# A minibinder against a spirochete tetratricopeptide repeat protein

The target was a tetratricopeptide repeat protein from Spirochaetota, possibly a single domain of it. Its binding site stretched across a series of helices and their connecting loops, where hydrophobic patches lay among many acidic side chains and some basic ones.

Target sequence: MKDIKRYKDRIIGILTSDELLEFDRDSSSIIDIGYEYVELGDYRRAFKLFSIGARLHESDPDILNGLGIALCELGRFKASRQVLEKAAALYPDDAVTLANLAGVYWEEAEFEKAIHYYARSIEMDTMIPETHFNLINVYYEIGDLFMAYIACLNLLKIYPEDEQGLELRDDILLNLGLSI

The binder was a 74-residue minibinder with four helices.

Starting sequence: MSEEEKLEKALDSDDDDDKAVQSRREERKKVNAEAAEEIEKTGSGSALERLRIQSPNSFLSVEATKKARKKRRQ

Folding the sequences together gives this model.
Amino acid sequence: MKDIKRYKDRIIGILTSDELLEFDRDSSSIIDIGYEYVELGDYRRAFKLFSIGARLHESDPDILNGLGIALCELGRFKASRQVLEKAAALYPDDAVTLANLAGVYWEEAEFEKAIHYYARSIEMDTMIPETHFNLINVYYEIGDLFMAYIACLNLLKIYPEDEQGLELRDDILLNLGLSI
Amino acid sequence: MSEEEKLEKALDSDDDDDKAVQSRREERKKVNAEAAEEIEKTGSGSALERLRIQSPNSFLSVEATKKARKKRRQ
Repeated sequence: MKDIKRYKDRIIGILTSDELLEFDRDSSSIIDIGYEYVELGDYRRAFKLFSIGARLHESDPDILNGLGIALCELGRFKASRQVLEKAAALYPDDAVTLANLAGVYWEEAEFEKAIHYYARSIEMDTMIPETHFNLINVYYEIGDLFMAYIACLNLLKIYPEDEQGLELRDDILLNLGLSI
Repeated sequence: MSEEEKLEKALDSDDDDDKAVQSRREERKKVNAEAAEEIEKTGSGSALERLRIQSPNSFLSVEATKKARKKRRQ
């Protein structure tokens, strides 16, 4: 009985000894419950649980990623970046970590670093559509329509029939014609 | 001090850089919310506006994360 409903009303300091022992043996419950809190937008509970997880499983990439997301959503952008930088140092080829680190750099308006880490993430796993869309978004935000177009074409190499990608290609191309 | 109180205290940051980032983020959310409201009213919107509304944050979704982790075992 390790679903989010069981732990929903608990606070870190009131977890039973059996619940603490379970979390110590197996990080998967922390990860599943913590990401359920993230999906619900309960970032304070996600932060508390992932903080416990980071003490028990200090090098687990999914715990570090979850902690980084919770911190960023709670407005702690520097702390989020530091946690995700730690995860990226431990797992330099982890596409998920690289994409999330890029996301924090994007939030900090560090657009060159965001682009760098999105591109590295795609190099490690070309099959995550959200990473491609996030890179397109960053290029669009800084007004680099040409690179937004190129990033969109790279998505369409992998997913040539993706309707959102096709619409984005056409939209970007139209805007390029208007801005040249 | 209880563990909960320590964690709550760790979240109390007075970092000016964080405040500036939060302000930019709130403006972006406001712009996206106005765009979503207009699209609902008119039934029309650009592909970029639709992308931003559907994926409002900079992090991979839980679904995308789980899918990427499952593929890695292969």

All structures and binding effects were computed rather than measured, and may be mistaken. Each mutant was made from the best design so far, and its mutations were carried forward only if predicted binding improved.

## The loop between helices 3 and 4, and its flanks

The first mutant changed F to E at position 59, in the binder's loop, where the ring had rested against target I69, C72, N100 and V104. The predicted effect on affinity was detrimental. The glutamate found no lasting partner, and the binder shifted on the target. A carboxylate was probably a poor substitute on this largely nonpolar patch, where it would have to shed water for little return.

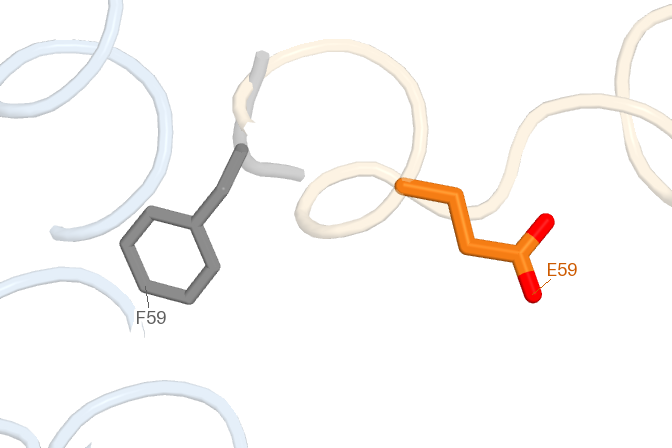
F to E at position 59, with the old binder overlaid on the new pose, the old side chain gray and the new orange; target residues, blue in other close-ups, were too distant to draw. Throughout, dashed lines are the polar contacts of just the one model drawn; some don't hold up in repeat predictions, and the text doesn't count them.

Next door, L became Y at position 60. The leucine had contacted target V96, A99, I128 and E130, while its backbone hydrogen-bonded to target N100. Computed against the best design so far, the outcome was negative for binding. Tyrosine kept no stable contact, the pose moved, and binder S58 lost its hydrogen bond to target E107. The long ring may have been too large for the leucine's niche.

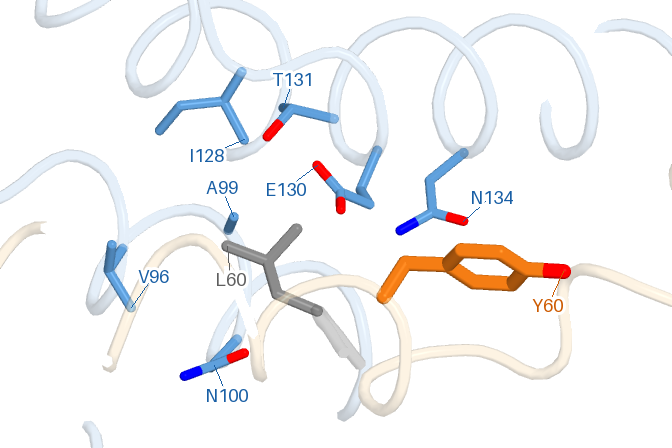
L to Y at position 60, with target V96, A99, N100, I128 and E130.

In helix 3, A was changed to E at position 47, which sat against target E167, L168 and D171. On evaluation, this mutant was expected to bind about as strongly as the best design so far. The glutamate still leaned on target E167 and L168. Its closeness to the like charge of E167 apparently cost little, perhaps because water screened the pair.

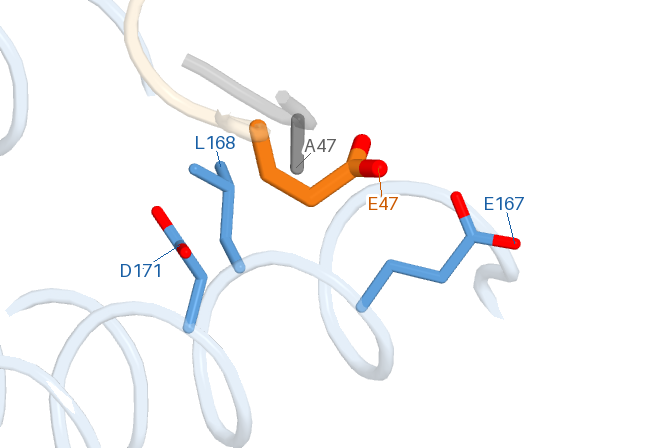
A to E at position 47, beside target E167, L168 and D171.

A double mutant combined F to A at position 59 with S to A at position 61, removing the ring from the target's I69 patch and the hydroxyl that bonded to target E130. Applied to this binder, the pair was predicted to be neutral for binding.

The pose shifted, and the loop seemed to slip by one residue. Binder A59 took over the former place of S58 against target G103, W106 and E107, binder L60 moved onto target I69 and C72, and the backbone of binder A61 bonded to target N100. Leucine probably compensated for the missing ring by covering part of the same patch.

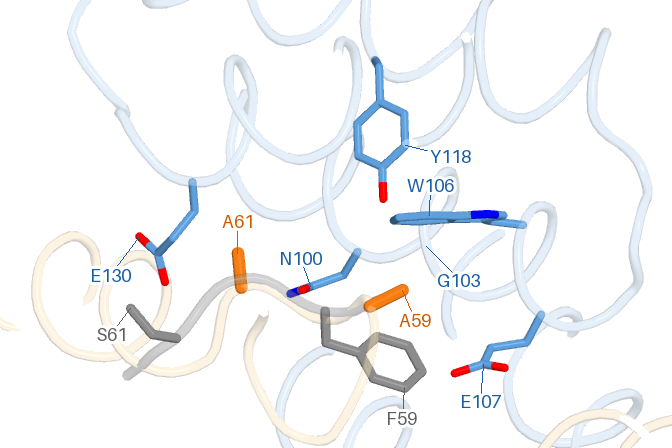
F to A at position 59 and S to A at position 61, with the old binder overlaid on the new pose, near target N100, G103, W106, E107, Y118 and E130.

In helix 4, A became Y at position 64, where the methyl group had touched target E130. Predicted binding stayed put. Tyrosine spread across target I128, P129 and E130, but binder A68 lost hold of target I128, and binder R69 traded target D94 and V96 for I31 and D32. The gains and losses may have cancelled.

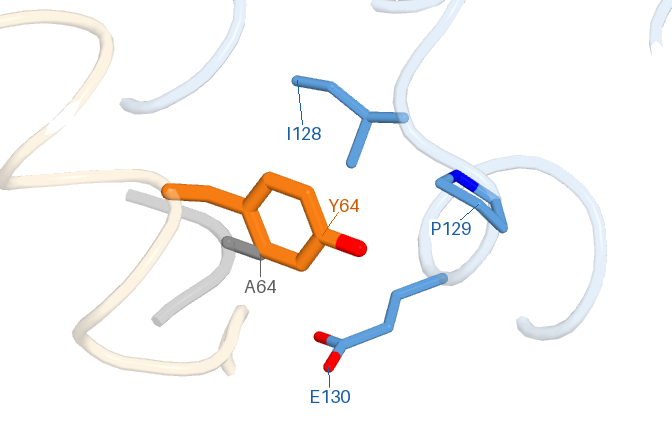
A to Y at position 64, with target I128, P129 and E130.

Back in helix 3, R was changed to L at position 52, which had only grazed target N137 and E141. In the model, this mutation seemed unfavorable to binding. Leucine remained at the fringe of target N137. Farther away, binder R24 gained backbone partners at target W106 and E107, while binder E4 and L7 let go of target K48. The local contacts did not explain the decline.

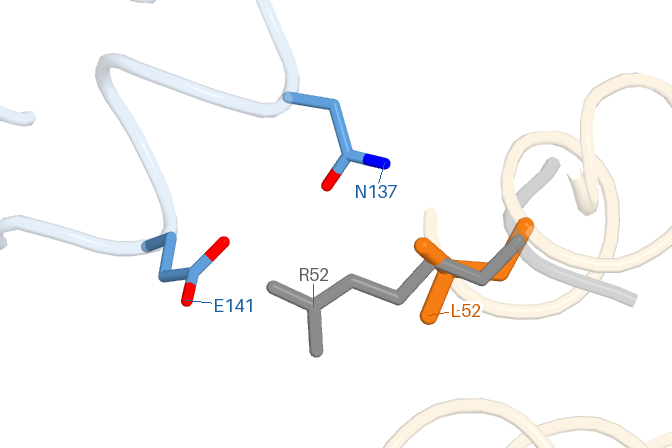
R to L at position 52, near target N137 and E141.

Another loop mutant changed L to H at position 60, replacing the side chain that lay among target V96, A99, I128 and E130. No appreciable effect on affinity was expected. Histidine merely brushed target N100, and the backbone bonds from binder S58 to target Y118 and binder S61 to target E130 disappeared. The contacts did not account for this tolerance, although histidine is smaller than tyrosine and did not displace the binder as a whole.

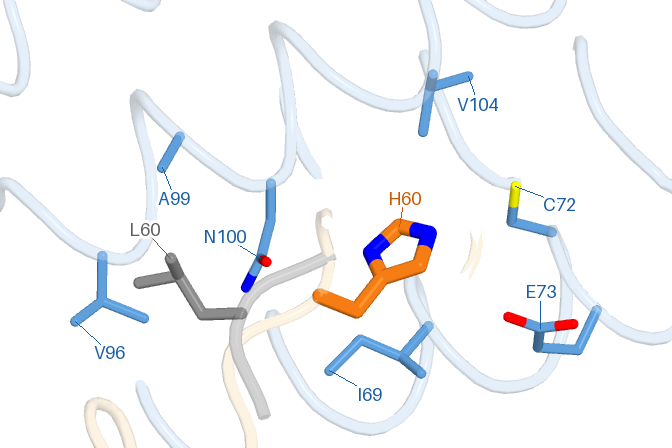
L to H at position 60, among target I69, C72, V96, A99, N100 and V104.

## Helix 3 and the helix 2 contact

Q was changed to H at position 54, a helix 3 residue in marginal contact with target Q164. The computed comparison with the best design so far came out flat. Histidine had no persistent partner, suggesting that the glutamine's light touch had contributed little.

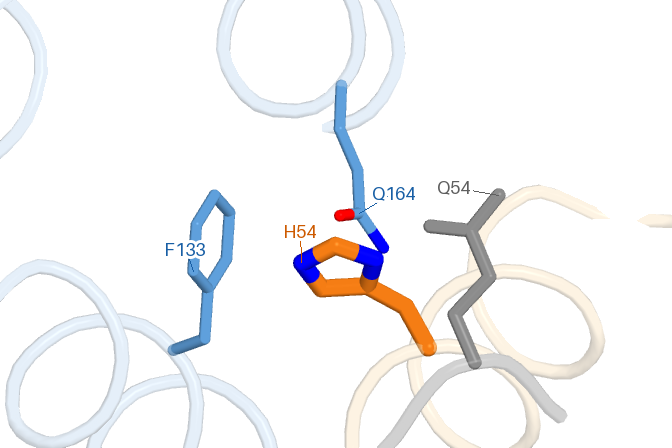
Q to H at position 54, with target F133 and Q164.

The next mutant paired Q to N at position 22 with L to H at position 51. The glutamine, in helix 2, had lain against target F77, and the leucine against target F133, N137 and L168. Once evaluated, this binder was predicted to bind more weakly than the best design so far.

Asparagine kept target F77 and bonded to the backbone of target G75. Histidine kept target F133 and bonded to N137, but lost L168. The new hydrogen bonds may not have repaid the lost nonpolar packing, since polar groups already bond well to water. Neither mutation was tested alone, however.

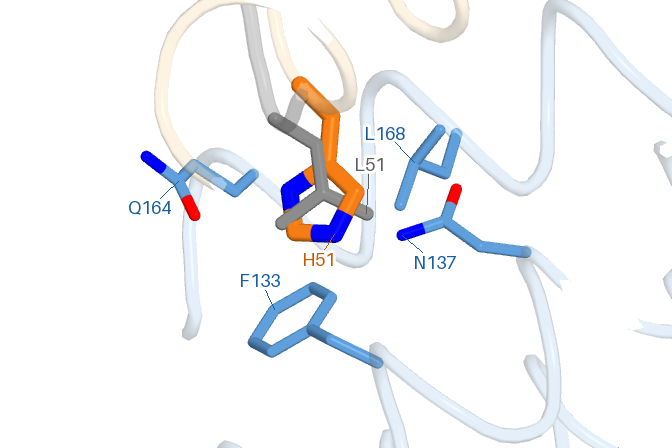
L to H at position 51, with target F133, N137, Q164 and L168.

Then A to H at position 47 was combined with L to R at position 51. Both original residues had touched target L168, the alanine also meeting E167 and D171, and the leucine F133 and N137. Applied together, the mutations were predicted to be severely detrimental to binding.

Histidine scarcely reached target E167, arginine left the leucine's patch for target D171, and distant binder D18 lost contacts with target R76 and F77. Both mutants that replaced binder L51 had fared worse, which suggested a preference for a hydrophobic residue there, though each carried a second mutation.

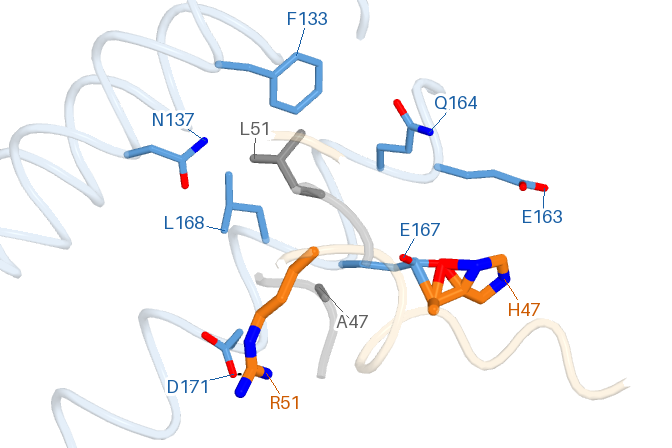
A to H at position 47 and L to R at position 51, with target F133, N137, E167, L168 and D171.

## Helices 2 and 4, and the loop

Q to F at position 22 came together with T to I at position 65. The glutamine had contacted target F77, while the threonine, in helix 4, had hardly reached target V96. Predicted binding went up, and both mutations were carried forward.

Phenylalanine lay against target F77 and isoleucine against target Y35. Nearby, binder V62 gained target V38, and binder K66 formed a salt bridge with target E39, although binder A64 and A68 lost their packing. Covering the target's aromatic rings with nonpolar side chains plausibly helped, but the credit could not be divided between the mutations.

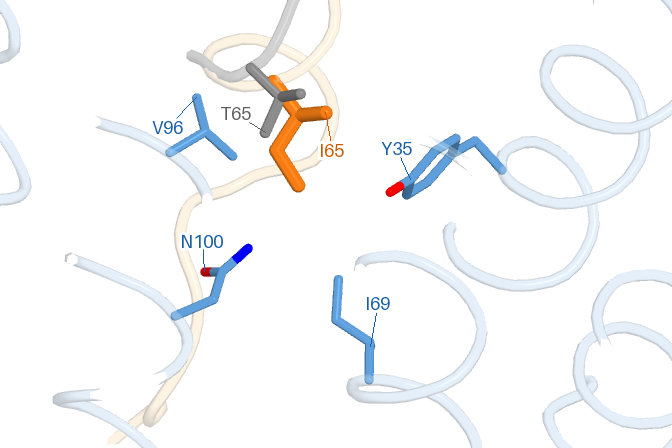
T to I at position 65, with target Y35, I69, V96 and N100.

On that background, R became Q at position 69. The arginine had touched target I31 and formed salt bridges with target D32 and D62. Placed in the best design so far, the mutation seemed inconsequential for predicted binding. Glutamine retained only a contact with target D62. The salt bridges were probably worth little, as is common when they are exposed to water.

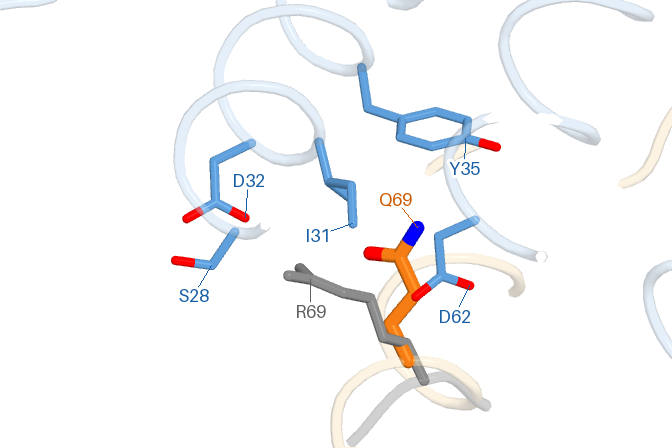
R to Q at position 69, near target I31, D32, Y35 and D62.

In the loop, S was changed to R at position 58, where serine had sat against target G103 and E107 and hydrogen-bonded to the latter. The computed effect on affinity was beneficial, and the mutation was kept alongside binder F22 and I65.

Arginine still touched target G103 and E107, but also lay along W106, bonded to that residue's backbone and formed a salt bridge with target E141. Its own backbone bonded to target Y118. A long side chain that could both pack and reach an acid apparently outweighed the loss of the salt bridge between binder R25 and target E107.

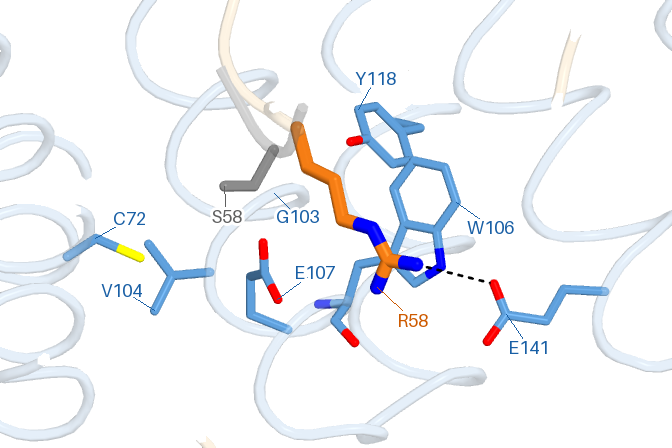
S to R at position 58, with target G103, W106, E107, Y118 and E141.

The following mutant joined V to I at position 21 with F to E at position 59. The valine had contacted target F77, E107 and E108, and the phenylalanine target I69, C72, N100 and V104. Computed against the best design so far, the result was negative for binding.

Isoleucine preserved the valine's partners. Glutamate left the patch and hydrogen-bonded to target Y43, close to the negative charge of target E73, which lost its salt bridge to binder R25. The glutamate was the likelier cause, since it had also lowered predicted binding on its own.

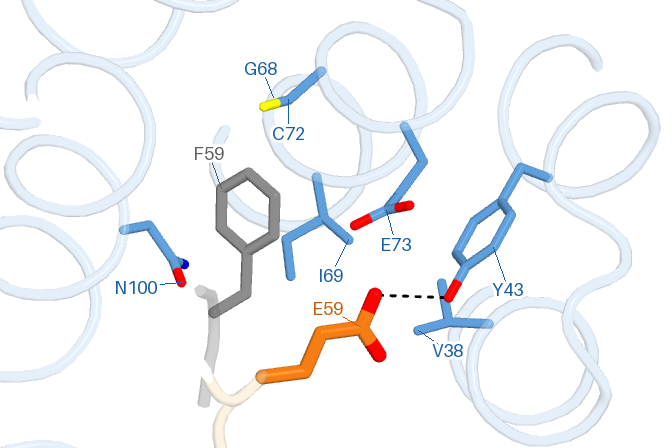
F to E at position 59, with target Y43, I69, C72, E73 and N100.

## The rim of the interface

R to A at position 52 was paired with A to I at position 68. The arginine had skimmed target N137 and Y140, and the alanine target V96. This mutant was predicted to bind about as strongly as the best design so far.

Binder A52 settled against target Y140 and binder I68 against target V96 and I128, while binder K71 lost its salt bridge to target D125. Given the earlier decline with leucine at position 52, either alanine was better tolerated in this background or the isoleucine offset its cost.

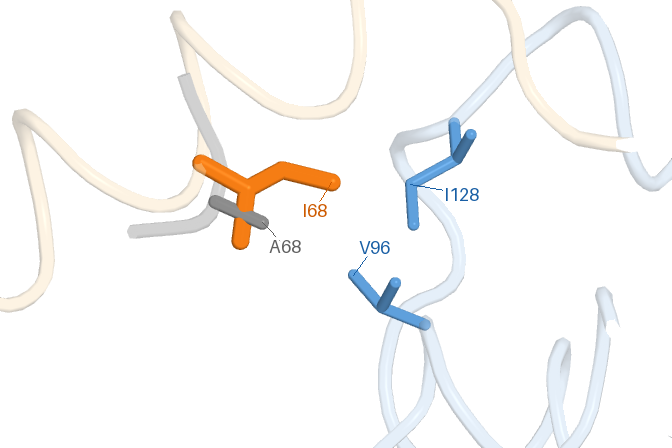
A to I at position 68, beside target V96 and I128.

In helix 1, D became E at position 12, which had no regular partner on the target. Applied to this binder, the mutation was predicted to be neutral. The longer acid just reached target R76, probably too loosely to matter.

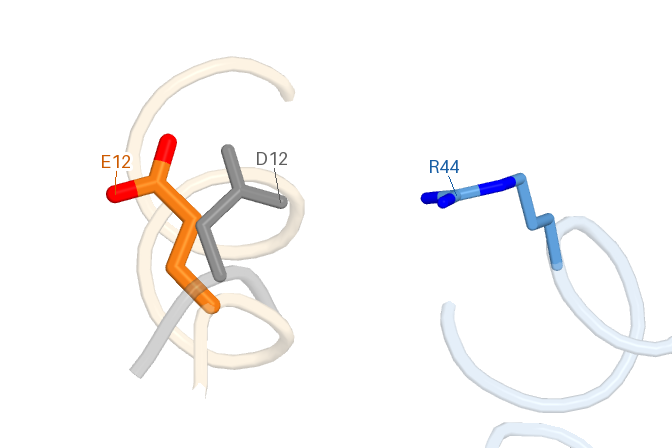
D to E at position 12, with target R44.

In helix 2, F was changed to Y at position 22, where the ring had rested on target F77. Modelled binding stayed about where it was. Tyrosine kept that contact and added target G75, suggesting that either ring served and the hydroxyl offered little.

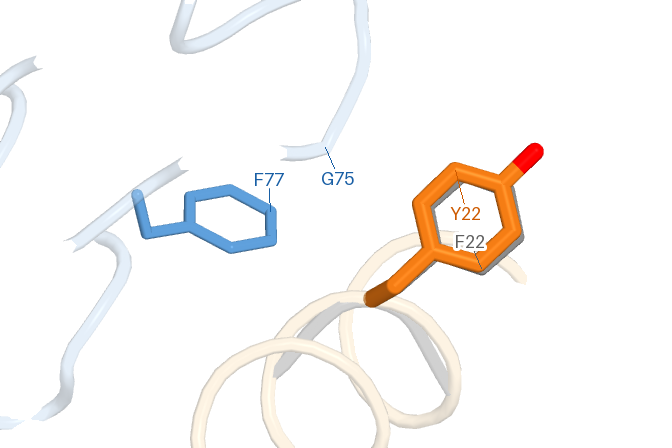
F to Y at position 22, with target G75 and F77.

## The whole interface

The best design overall carried Q to F at position 22, S to R at position 58 and T to I at position 65. It was predicted to bind far better than the start, and its interface was modelled with confidence.

Final sequence: MSEEEKLEKALDSDDDDDKAVFSRREERKKVNAEAAEEIEKTGSGSALERLRIQSPNRFLSVEAIKKARKKRRQ

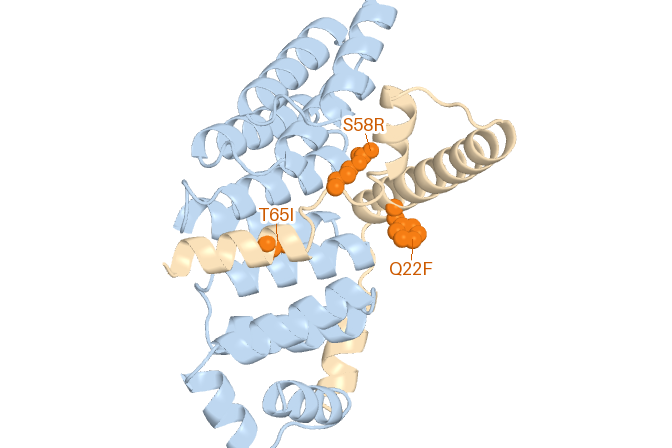
The final complex, with the target pale blue, the binder pale orange and the side chains that differed from the start as orange spheres.

The predictions favored a binder loop with arginine at position 58, reaching past target W106 to E141, and hydrophobic cover for target I69 and C72, normally supplied by binder F59. Position 60 accepted leucine or histidine. On either side, they favored an aromatic residue at position 22 against target F77 together with isoleucine at position 65 against target Y35, and probably leucine at position 51 against target F133 and L168. Binder L7 and L11 on target F47, and the salt bridges from binder E4, E8 and R25, also belonged to the modelled interface but were never varied.

The changes to avoid, by these predictions, were glutamate at position 59, tyrosine at position 60, leucine at position 52 and probably polar replacements at position 51, above all arginine combined with histidine at position 47. Extra contacts around the rim generally left predicted binding unchanged.